# Binding a strand and its flanking helices on a DUF1877 family protein

A partly exposed β-strand poses a double chemical problem: its backbone needs hydrogen-bond partners in register, while the side chains around it need a matching surface. The site on this DUF1877 family protein combines such a strand with hydrophobic patches and charged edges. All structures and outcomes below come from computation, not from the bench.

Target sequence: MSYQAMWFLIPAPADVVERHGPRLRTLLDAHAADPGNRALRRRWEREGLAPEELEELAVGLLGEDPDGLYAVWEDCGTAGPCAAVQARNRYPVLGLAHGLGPERTAGLPGWFGDVVVGPEEVRAALPAVEAVFDLDGAERRAAERRALDALRTDDLSGLFDAVLPVWRAAAEAGHGLIGAQFVP

Starting binder, a 63-residue minibinder: MTFAEFLKEKIEEELSEEEREKFDFFKNLESYEDGDDLVLVLTGELAAFLFDVVKEYRKEVKS

Modelled complex:
């Protein structure tokens, strides 16, 4: 059975992050602290993971309640530039995780594509996020090939170029970000 | 109705011919449902469109 998986990265005004962020952050932190998830993350860092194993690690945690997630995102309004990524039979952030590898991925706030950051956190993290996506030459091509293989696609549709503009616009506008992966 | 089918209908109903060209991969939606894989990355107004389509799908089909 095939399915469509989504990753949305949405700018969030400060008051929206203040209202919803603590609860959402608690879910992400508990997931990251789980001994099984920590062990799997360390194995990825040491020796890599099979695609299915990395998929277990990079789950769409916030998206387990899509209607609740949408209610949060509707509170954000049209605050600014956003990104929407769809992939088939895979969560889209798996392409970034496989392409970037564990070291670069550690520079991204949140748990893979699930992220809740306020405006000050966006500004503070922006240099690290820029460094994550500062790929060129052979490194860029290798990262893209790994992502193509992970998502089983011929065309990433600009995946590696879609994230940083959203972060930069949020930083400039004084917004936070709420990102999540889910199945519609 | 699957999300892919719902999205195809919304693309045909609501997008201009020019906008549909950016979604050209959807003319083969049946092959994507049968196992061909595709990644779609949207920003700007097309991302907002997809956001709205997902919301409508949840209201009209899943709820």
């Amino acid at each position: 059975m095939s399915y469509q998986a989504m990753w949305f990265l949405i700018p969030a005004p400060a008051d929206v992050v203040e209202r919803h962020g603590p609860r959402l952050r608690t879910l992400l932190d508990a997931h990251a602290a789980d001994p099984g998830n920590r062990a799997l993350r360390r194995r990825w860092e040491r020796e890599g993971l099979a695609p299915e194993e990395l998929e277990e690690l990079a789950v769409g945690l916030l998206g387990e309640d899509p209607d609740g997630l949408y209610a949060v995102w509707e509170d954000c309004g049209t605050a600014g530039p956003c990104a929407a990524v769809q992939a088939r039979n895979r969560y889209p952030v798996l392409g970034l995780a496989h392409g970037l590898g564990p070291e670069r991925t550690a520079g991204l706030p949140g748990w893979f594509g699930d992220v809740v950051v306020g405006p000050e956190e966006v500004r503070a993290a922006l240099p690290a996020v820029e460094a994550v996506f500062d790929l060129d030459g052979a490194e860029r091509r290798a990262a893209e090939r790994r992502a193509l293989d992970a998502l089983r696609t011929d065309d990433l549709s600009g995946l590696f170029d879609a994230v940083l503009p959203v972060w930069r616009a949020a930083a400039e506008a004084g917004h936070g970000l709420i990102g999540a992966q889910f199945v519609p | 109705m699957t999300f892919a089918e719902f999205l195809k209908e919304k693309i045909e109903e609501e997008l201009s011919e020019e906008e549909r060209e950016k979604f050209d991969f959807f003319k083969n939606l049946e092959s994507y449902e049968d196992g061909d894989d595709l990644v779609l990355v949207l920003t700007g107004e097309l991302a907002a469109f997809l956001f709205d389509v997902v919301k409508e799908y949840r209201k009209e089909v899943k709820s």

In the starting model, the binder's strand paired with the target's Ala84 and Gln86. Its third helix lay across the target's Phe8, Tyr70 and Trp73, and the loop before its strand met the target's Arg88. Every edit was made to the binder, and each candidate was compared with the current lead, initially this design.

## Candidate 1

Changing alanine 47 to leucine and leucine 50 to alanine was predicted to destabilize the complex severely. No reliable binding mode emerged. Ala47 had grazed the target's Cys82 and Ala84, and Leu50 had rested on its Phe8, so the pair may have crowded one spot while hollowing out another.

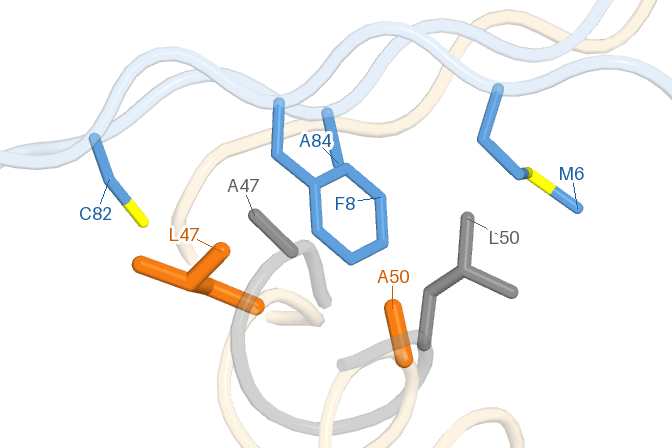
Alanine 47 to leucine and leucine 50 to alanine, overlaid on the earlier pose near Phe8, Cys82 and Ala84, with old side chains gray, new ones orange and target residues blue. Throughout, dashed lines are the polar contacts of just the one model drawn; the text goes by what most predictions agree on, which may be fewer bonds.

## Candidate 2

With leucine 40 to methionine, leucine 42 to lysine and lysine 62 to glutamate, the modelled interface deteriorated. Positions 40 and 42 lost their backbone hydrogen bonds to the target's Gln86 and Ala84, and Glu62 made no lasting contact. Disrupted strand pairing probably explains the decline, though no single edit can be blamed.

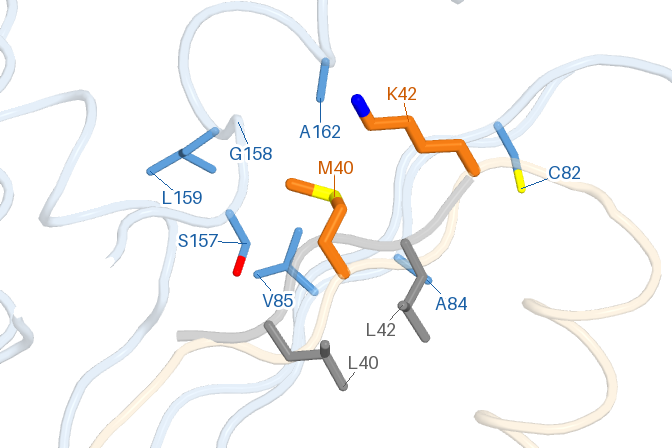
Leucine 40 to methionine and leucine 42 to lysine, near the target's Cys82, Ala84 and Val85.

## Candidate 3

Leucine 38 to tyrosine, with aspartate 52 to asparagine, scored above the starting design and became the current lead. Leu38 had only brushed the target. Tyr38 lay against the target's Gln86 and Arg88, hydrogen-bonded to Gln4 and Gln86, and paired its backbone with Arg88. A ring with a polar tip suits such long polar side chains. Position 52 stayed out of contact, making tyrosine the likelier contributor.

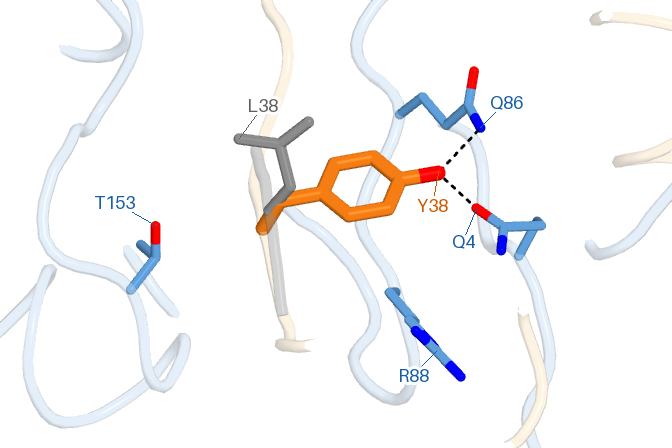
Leucine 38 to tyrosine, beside the target's Gln4, Gln86 and Arg88.

## Candidate 4

Aspartate 37 to asparagine and arginine 58 to tyrosine left predicted binding about level, and the current lead stayed. Salt bridges to the target's Arg152 and Asp67 disappeared. Asn37 instead hydrogen-bonded to the target's Leu151 backbone, while Tyr58 hydrogen-bonded to Asp67 and added packing on Tyr70, apparently a fair exchange.

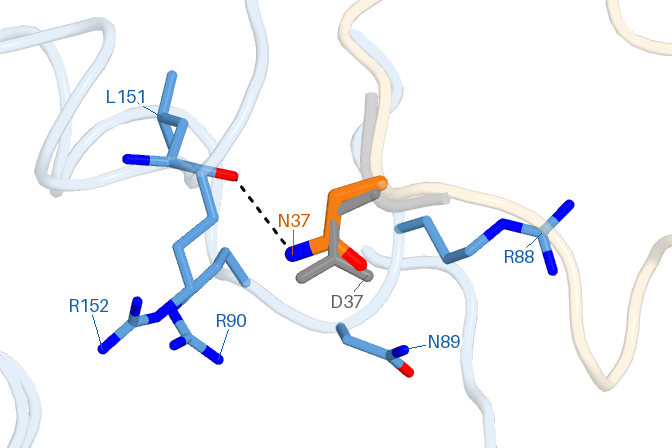
Aspartate 37 to asparagine, near the target's Asn89, Leu151 and Arg152.

## Candidate 5

The candidate carrying serine 31 to alanine and aspartate 34 to asparagine scored below the current lead. Both original residues had merely skimmed the target's Arg88. Ala31 gained a backbone hydrogen bond to it, and Asn34 lost touch. These small shifts do not explain the result.

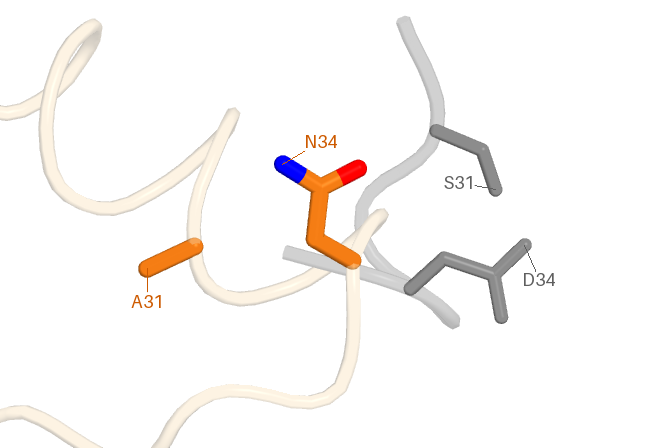
Serine 31 to alanine and aspartate 34 to asparagine, with the old binder overlaid on the new pose and no target residue near enough to draw.

## Candidate 6

Tyrosine 32 to alanine, leucine 40 to glutamine and phenylalanine 51 to methionine made no appreciable difference to the prediction and were not kept. Positions 32 and 40 retained their bonds to the target's Arg88 and Gln86, which need only the binder's backbone. Met51 stayed on the target's Phe8 and reached Ile10, but gave up packing on Tyr70, Trp73 and Glu74.

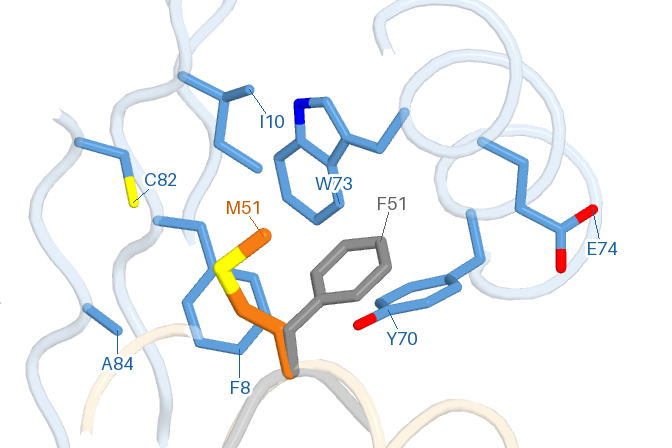
Phenylalanine 51 to methionine, among the target's Phe8, Ile10, Tyr70 and Trp73.

## Candidate 7

Together, lysine 22 to glutamine, valine 41 to lysine, leucine 42 to valine and leucine 50 to methionine were predicted to destabilize the complex. The binder's strand seemed to slip by one residue. Lys41 took over the backbone bond to the target's Gln86, and Val42 occupied Val41's former place against the target's Val85, Ser157 and Leu159. The binder's Tyr38 lost its pairing with Arg88. Plausibly the strand shifted to keep a charge out of that largely hydrophobic pocket.

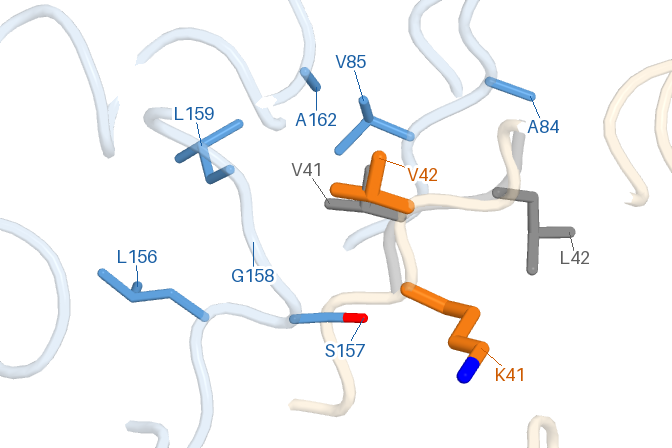
Valine 41 to lysine and leucine 42 to valine, near the target's Val85, Ser157 and Leu159.

## Candidate 8

Phenylalanine 3 to lysine, tyrosine 38 to tryptophan, threonine 43 to isoleucine and tyrosine 57 to methionine scored far below the current lead. The binder could not be placed with confidence, so any explanation is tentative. The edits removed rings that had covered the target's Met6 and Pro184, along with the hydroxyl at position 38.

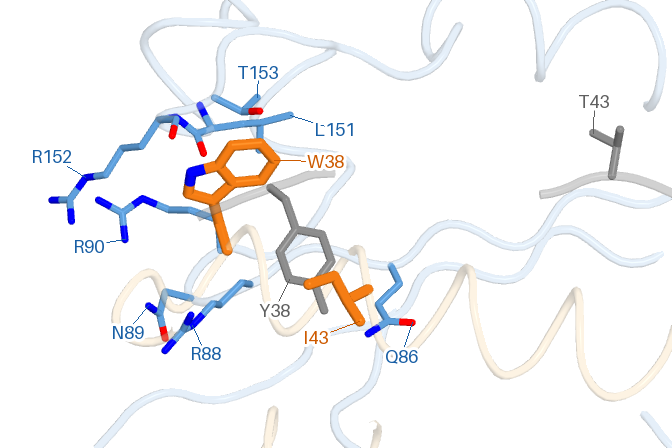
Tyrosine 38 to tryptophan and threonine 43 to isoleucine, overlaid on the earlier pose with the target's Gln86, Arg88 and Arg152.

## Candidate 9

After phenylalanine 3 to tyrosine, aspartate 34 to glutamate, leucine 40 to methionine and alanine 48 to arginine, the modelled interface improved, giving a new current lead. Tyr3 preserved the ring's packing and added a hydrogen bond to the target's Gln86, against which Met40 also packed. Glu34 remained peripheral. Where Ala48 had made no steady contact, Arg48 reached the backbone of the target's Gly77 and Gly80 and lay along Thr78 and Cys82. Arginine is well suited to exposed loop carbonyls, but the credit cannot be divided among these edits.

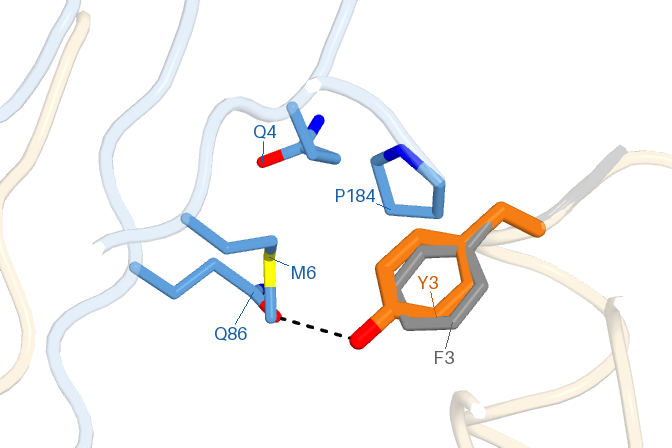
Phenylalanine 3 to tyrosine, beside the target's Gln4, Met6, Gln86 and Pro184.

## Candidate 10

Methionine 40 to leucine with phenylalanine 51 to methionine scored about even with the current lead, which was retained. Leu40 kept the backbone bond to the target's Gln86 without packing on it. Met51 traded packing on the target's Tyr70 and Trp73 for Ile10, suggesting that a flexible hydrophobic chain can replace the ring.

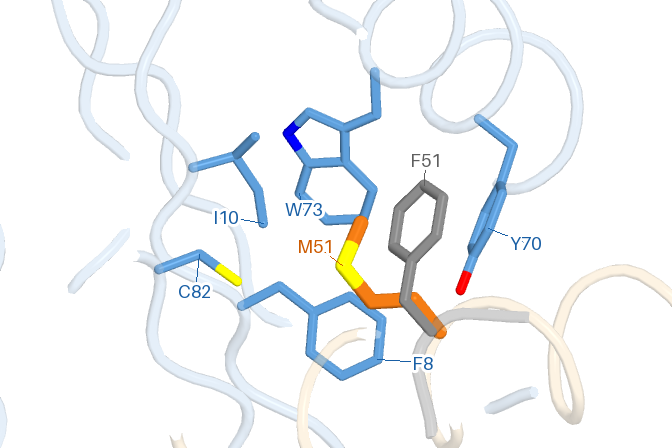
Phenylalanine 51 to methionine, near the target's Phe8, Ile10 and Trp73.

## Candidate 11

Tyrosine 3 to phenylalanine, tyrosine 32 to aspartate, tyrosine 38 to isoleucine and arginine 48 to methionine were predicted to destabilize the complex greatly. Hydrogen bonds to the target's Gln4, Gln86, Gly77 and Gly80 vanished, as did the backbone bonds from positions 32 and 38 to its Arg88. Ile38 and Met48 hardly reached the target. The losses may well have been cumulative.

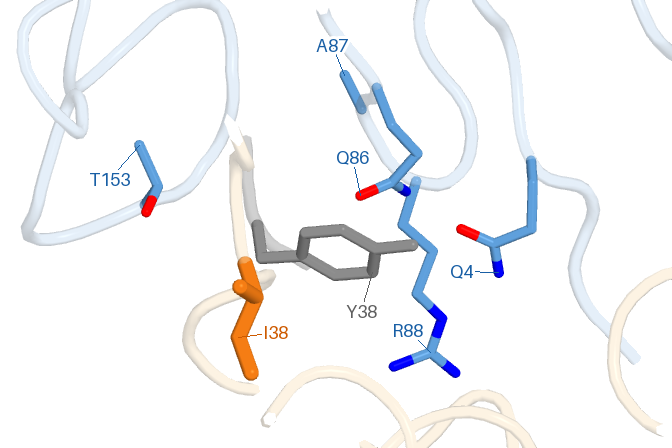
Tyrosine 38 to isoleucine, facing the target's Gln4, Gln86 and Arg88.

## Candidate 12

With tyrosine 3 to phenylalanine and valine 54 to leucine, the modelled interface deteriorated sharply. Phe3 lost contact with the target's Gln4 and Gln86. Leu54 touched more than valine had, adding the target's Met6, Phe8 and Pro184, yet the binder's Tyr38 stopped packing on Gln86 and Ala87. Since earlier leads tolerated Phe3, the larger leucine may have pushed the binder out of position, though it was not tested alone.

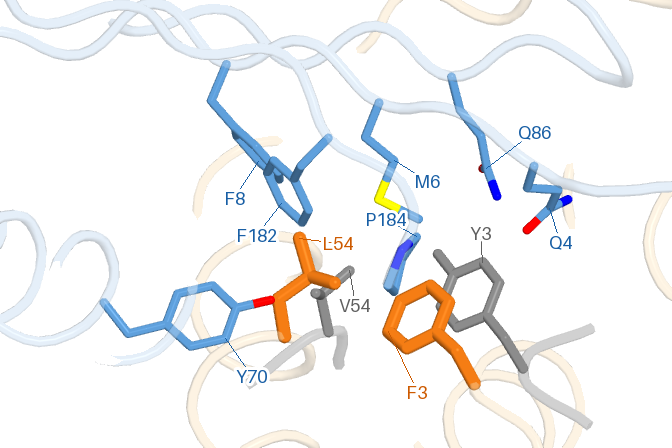
Valine 54 to leucine and tyrosine 3 to phenylalanine, around the target's Met6, Phe8, Tyr70 and Gln86.

## Candidate 13

Aspartate 37 to glutamine and tyrosine 38 to valine scored far below the current lead. Gln37 exchanged a hydrogen bond to the target's Asn89 for one to Thr153. Val38 lost the tyrosine's packing and its bonds to the target's Gln4, Gln86 and Arg88. Like leucine and isoleucine before it, valine made only glancing contact, which points to position 38 as the main cause.

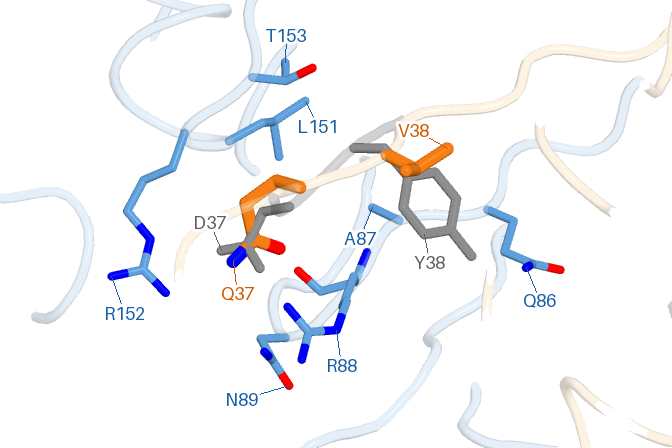
Aspartate 37 to glutamine and tyrosine 38 to valine, near the target's Gln86, Arg88, Asn89 and Arg152.

## Candidate 14

Alanine 4 to leucine, lysine 27 to leucine and threonine 43 to leucine were predicted to stabilize the complex, and this became the current lead. Thr43 had only grazed the target's Cys82, whereas Leu43 settled on its Ala83 and Ala162, small side chains that leave room for a larger hydrophobic partner. Leu4 gained contact with the target's Gln4, and Leu27 stayed clear of the interface. Added packing probably helped, although no edit was isolated.

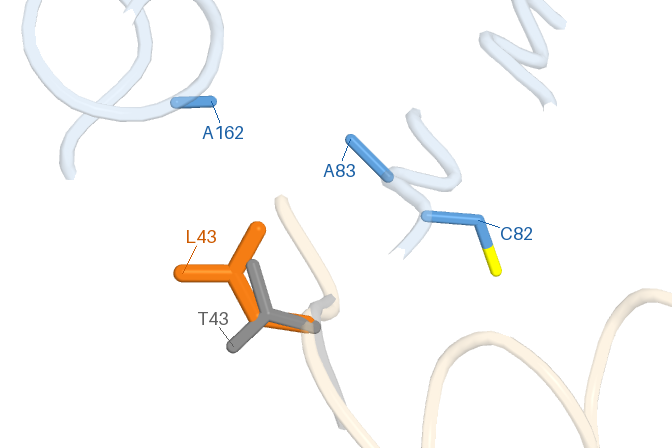
Threonine 43 to leucine, beside the target's Cys82, Ala83 and Ala162.

## Candidate 15

Glutamate 33 to aspartate, methionine 40 to leucine and phenylalanine 51 to methionine left the prediction essentially unchanged and were not adopted. Asp33 and Leu40 held their backbone bonds to the target's Arg88 and Gln86, and Met51 again shifted toward its Ile10. The binder's Asp37 lost its salt bridge to the target's Arg152 without evident cost.

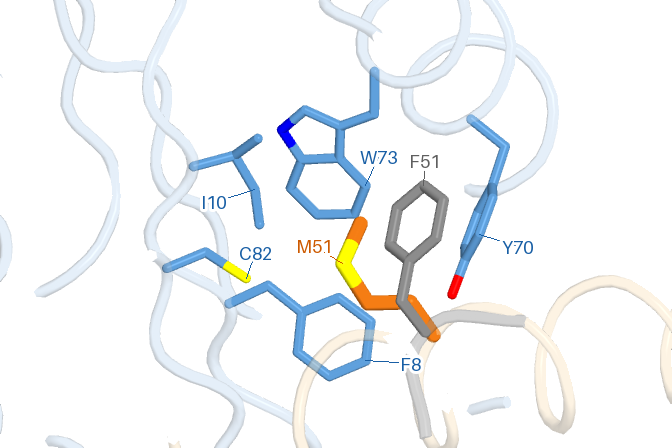
Phenylalanine 51 to methionine, with the target's Phe8, Ile10, Tyr70 and Trp73.

## The best design

Candidate 14 was the best overall, carrying the edits of candidates 3 and 9 along with its own. It scored far above the start, with a confidently predicted interface.

Final sequence: MTYLEFLKEKIEEELSEEEREKFDFFLNLESYEEGDDYVMVLLGELARFLFNVVKEYRKEVKS

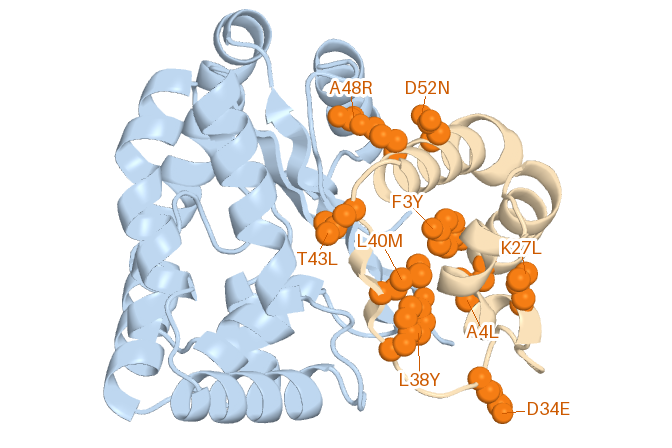
The final complex, with the target pale blue, the binder pale orange and side chains that differ from the start as orange spheres.

## What this target wants

The predictions favor a binder strand held in register, with positions 38, 40 and 42 paired to the target's Arg88, Gln86 and Ala84, and a hydrophobic Val41 against its Val85 and Leu159. Tyrosine at 38 has the strongest support, joining Tyr3 in hydrogen bonds to the target's Gln86. The binder's Arg48, reaching the target's glycine-rich loop, and Leu43, covering its alanines, also belonged to winning combinations.

The binder's third helix appears to need hydrophobic side chains of the right size over the target's Phe8, Tyr70 and Phe182: leucine at 50, phenylalanine or methionine at 51, and valine at 54. Position 40 accepted leucine, methionine or glutamine, and the salt bridges from positions 37 and 58 seemed replaceable.

The predictions argue against aliphatic residues at 38, lysine at 41 or 42, and extra bulk at 47 or 54, bearing in mind that each of these was tested alongside other edits.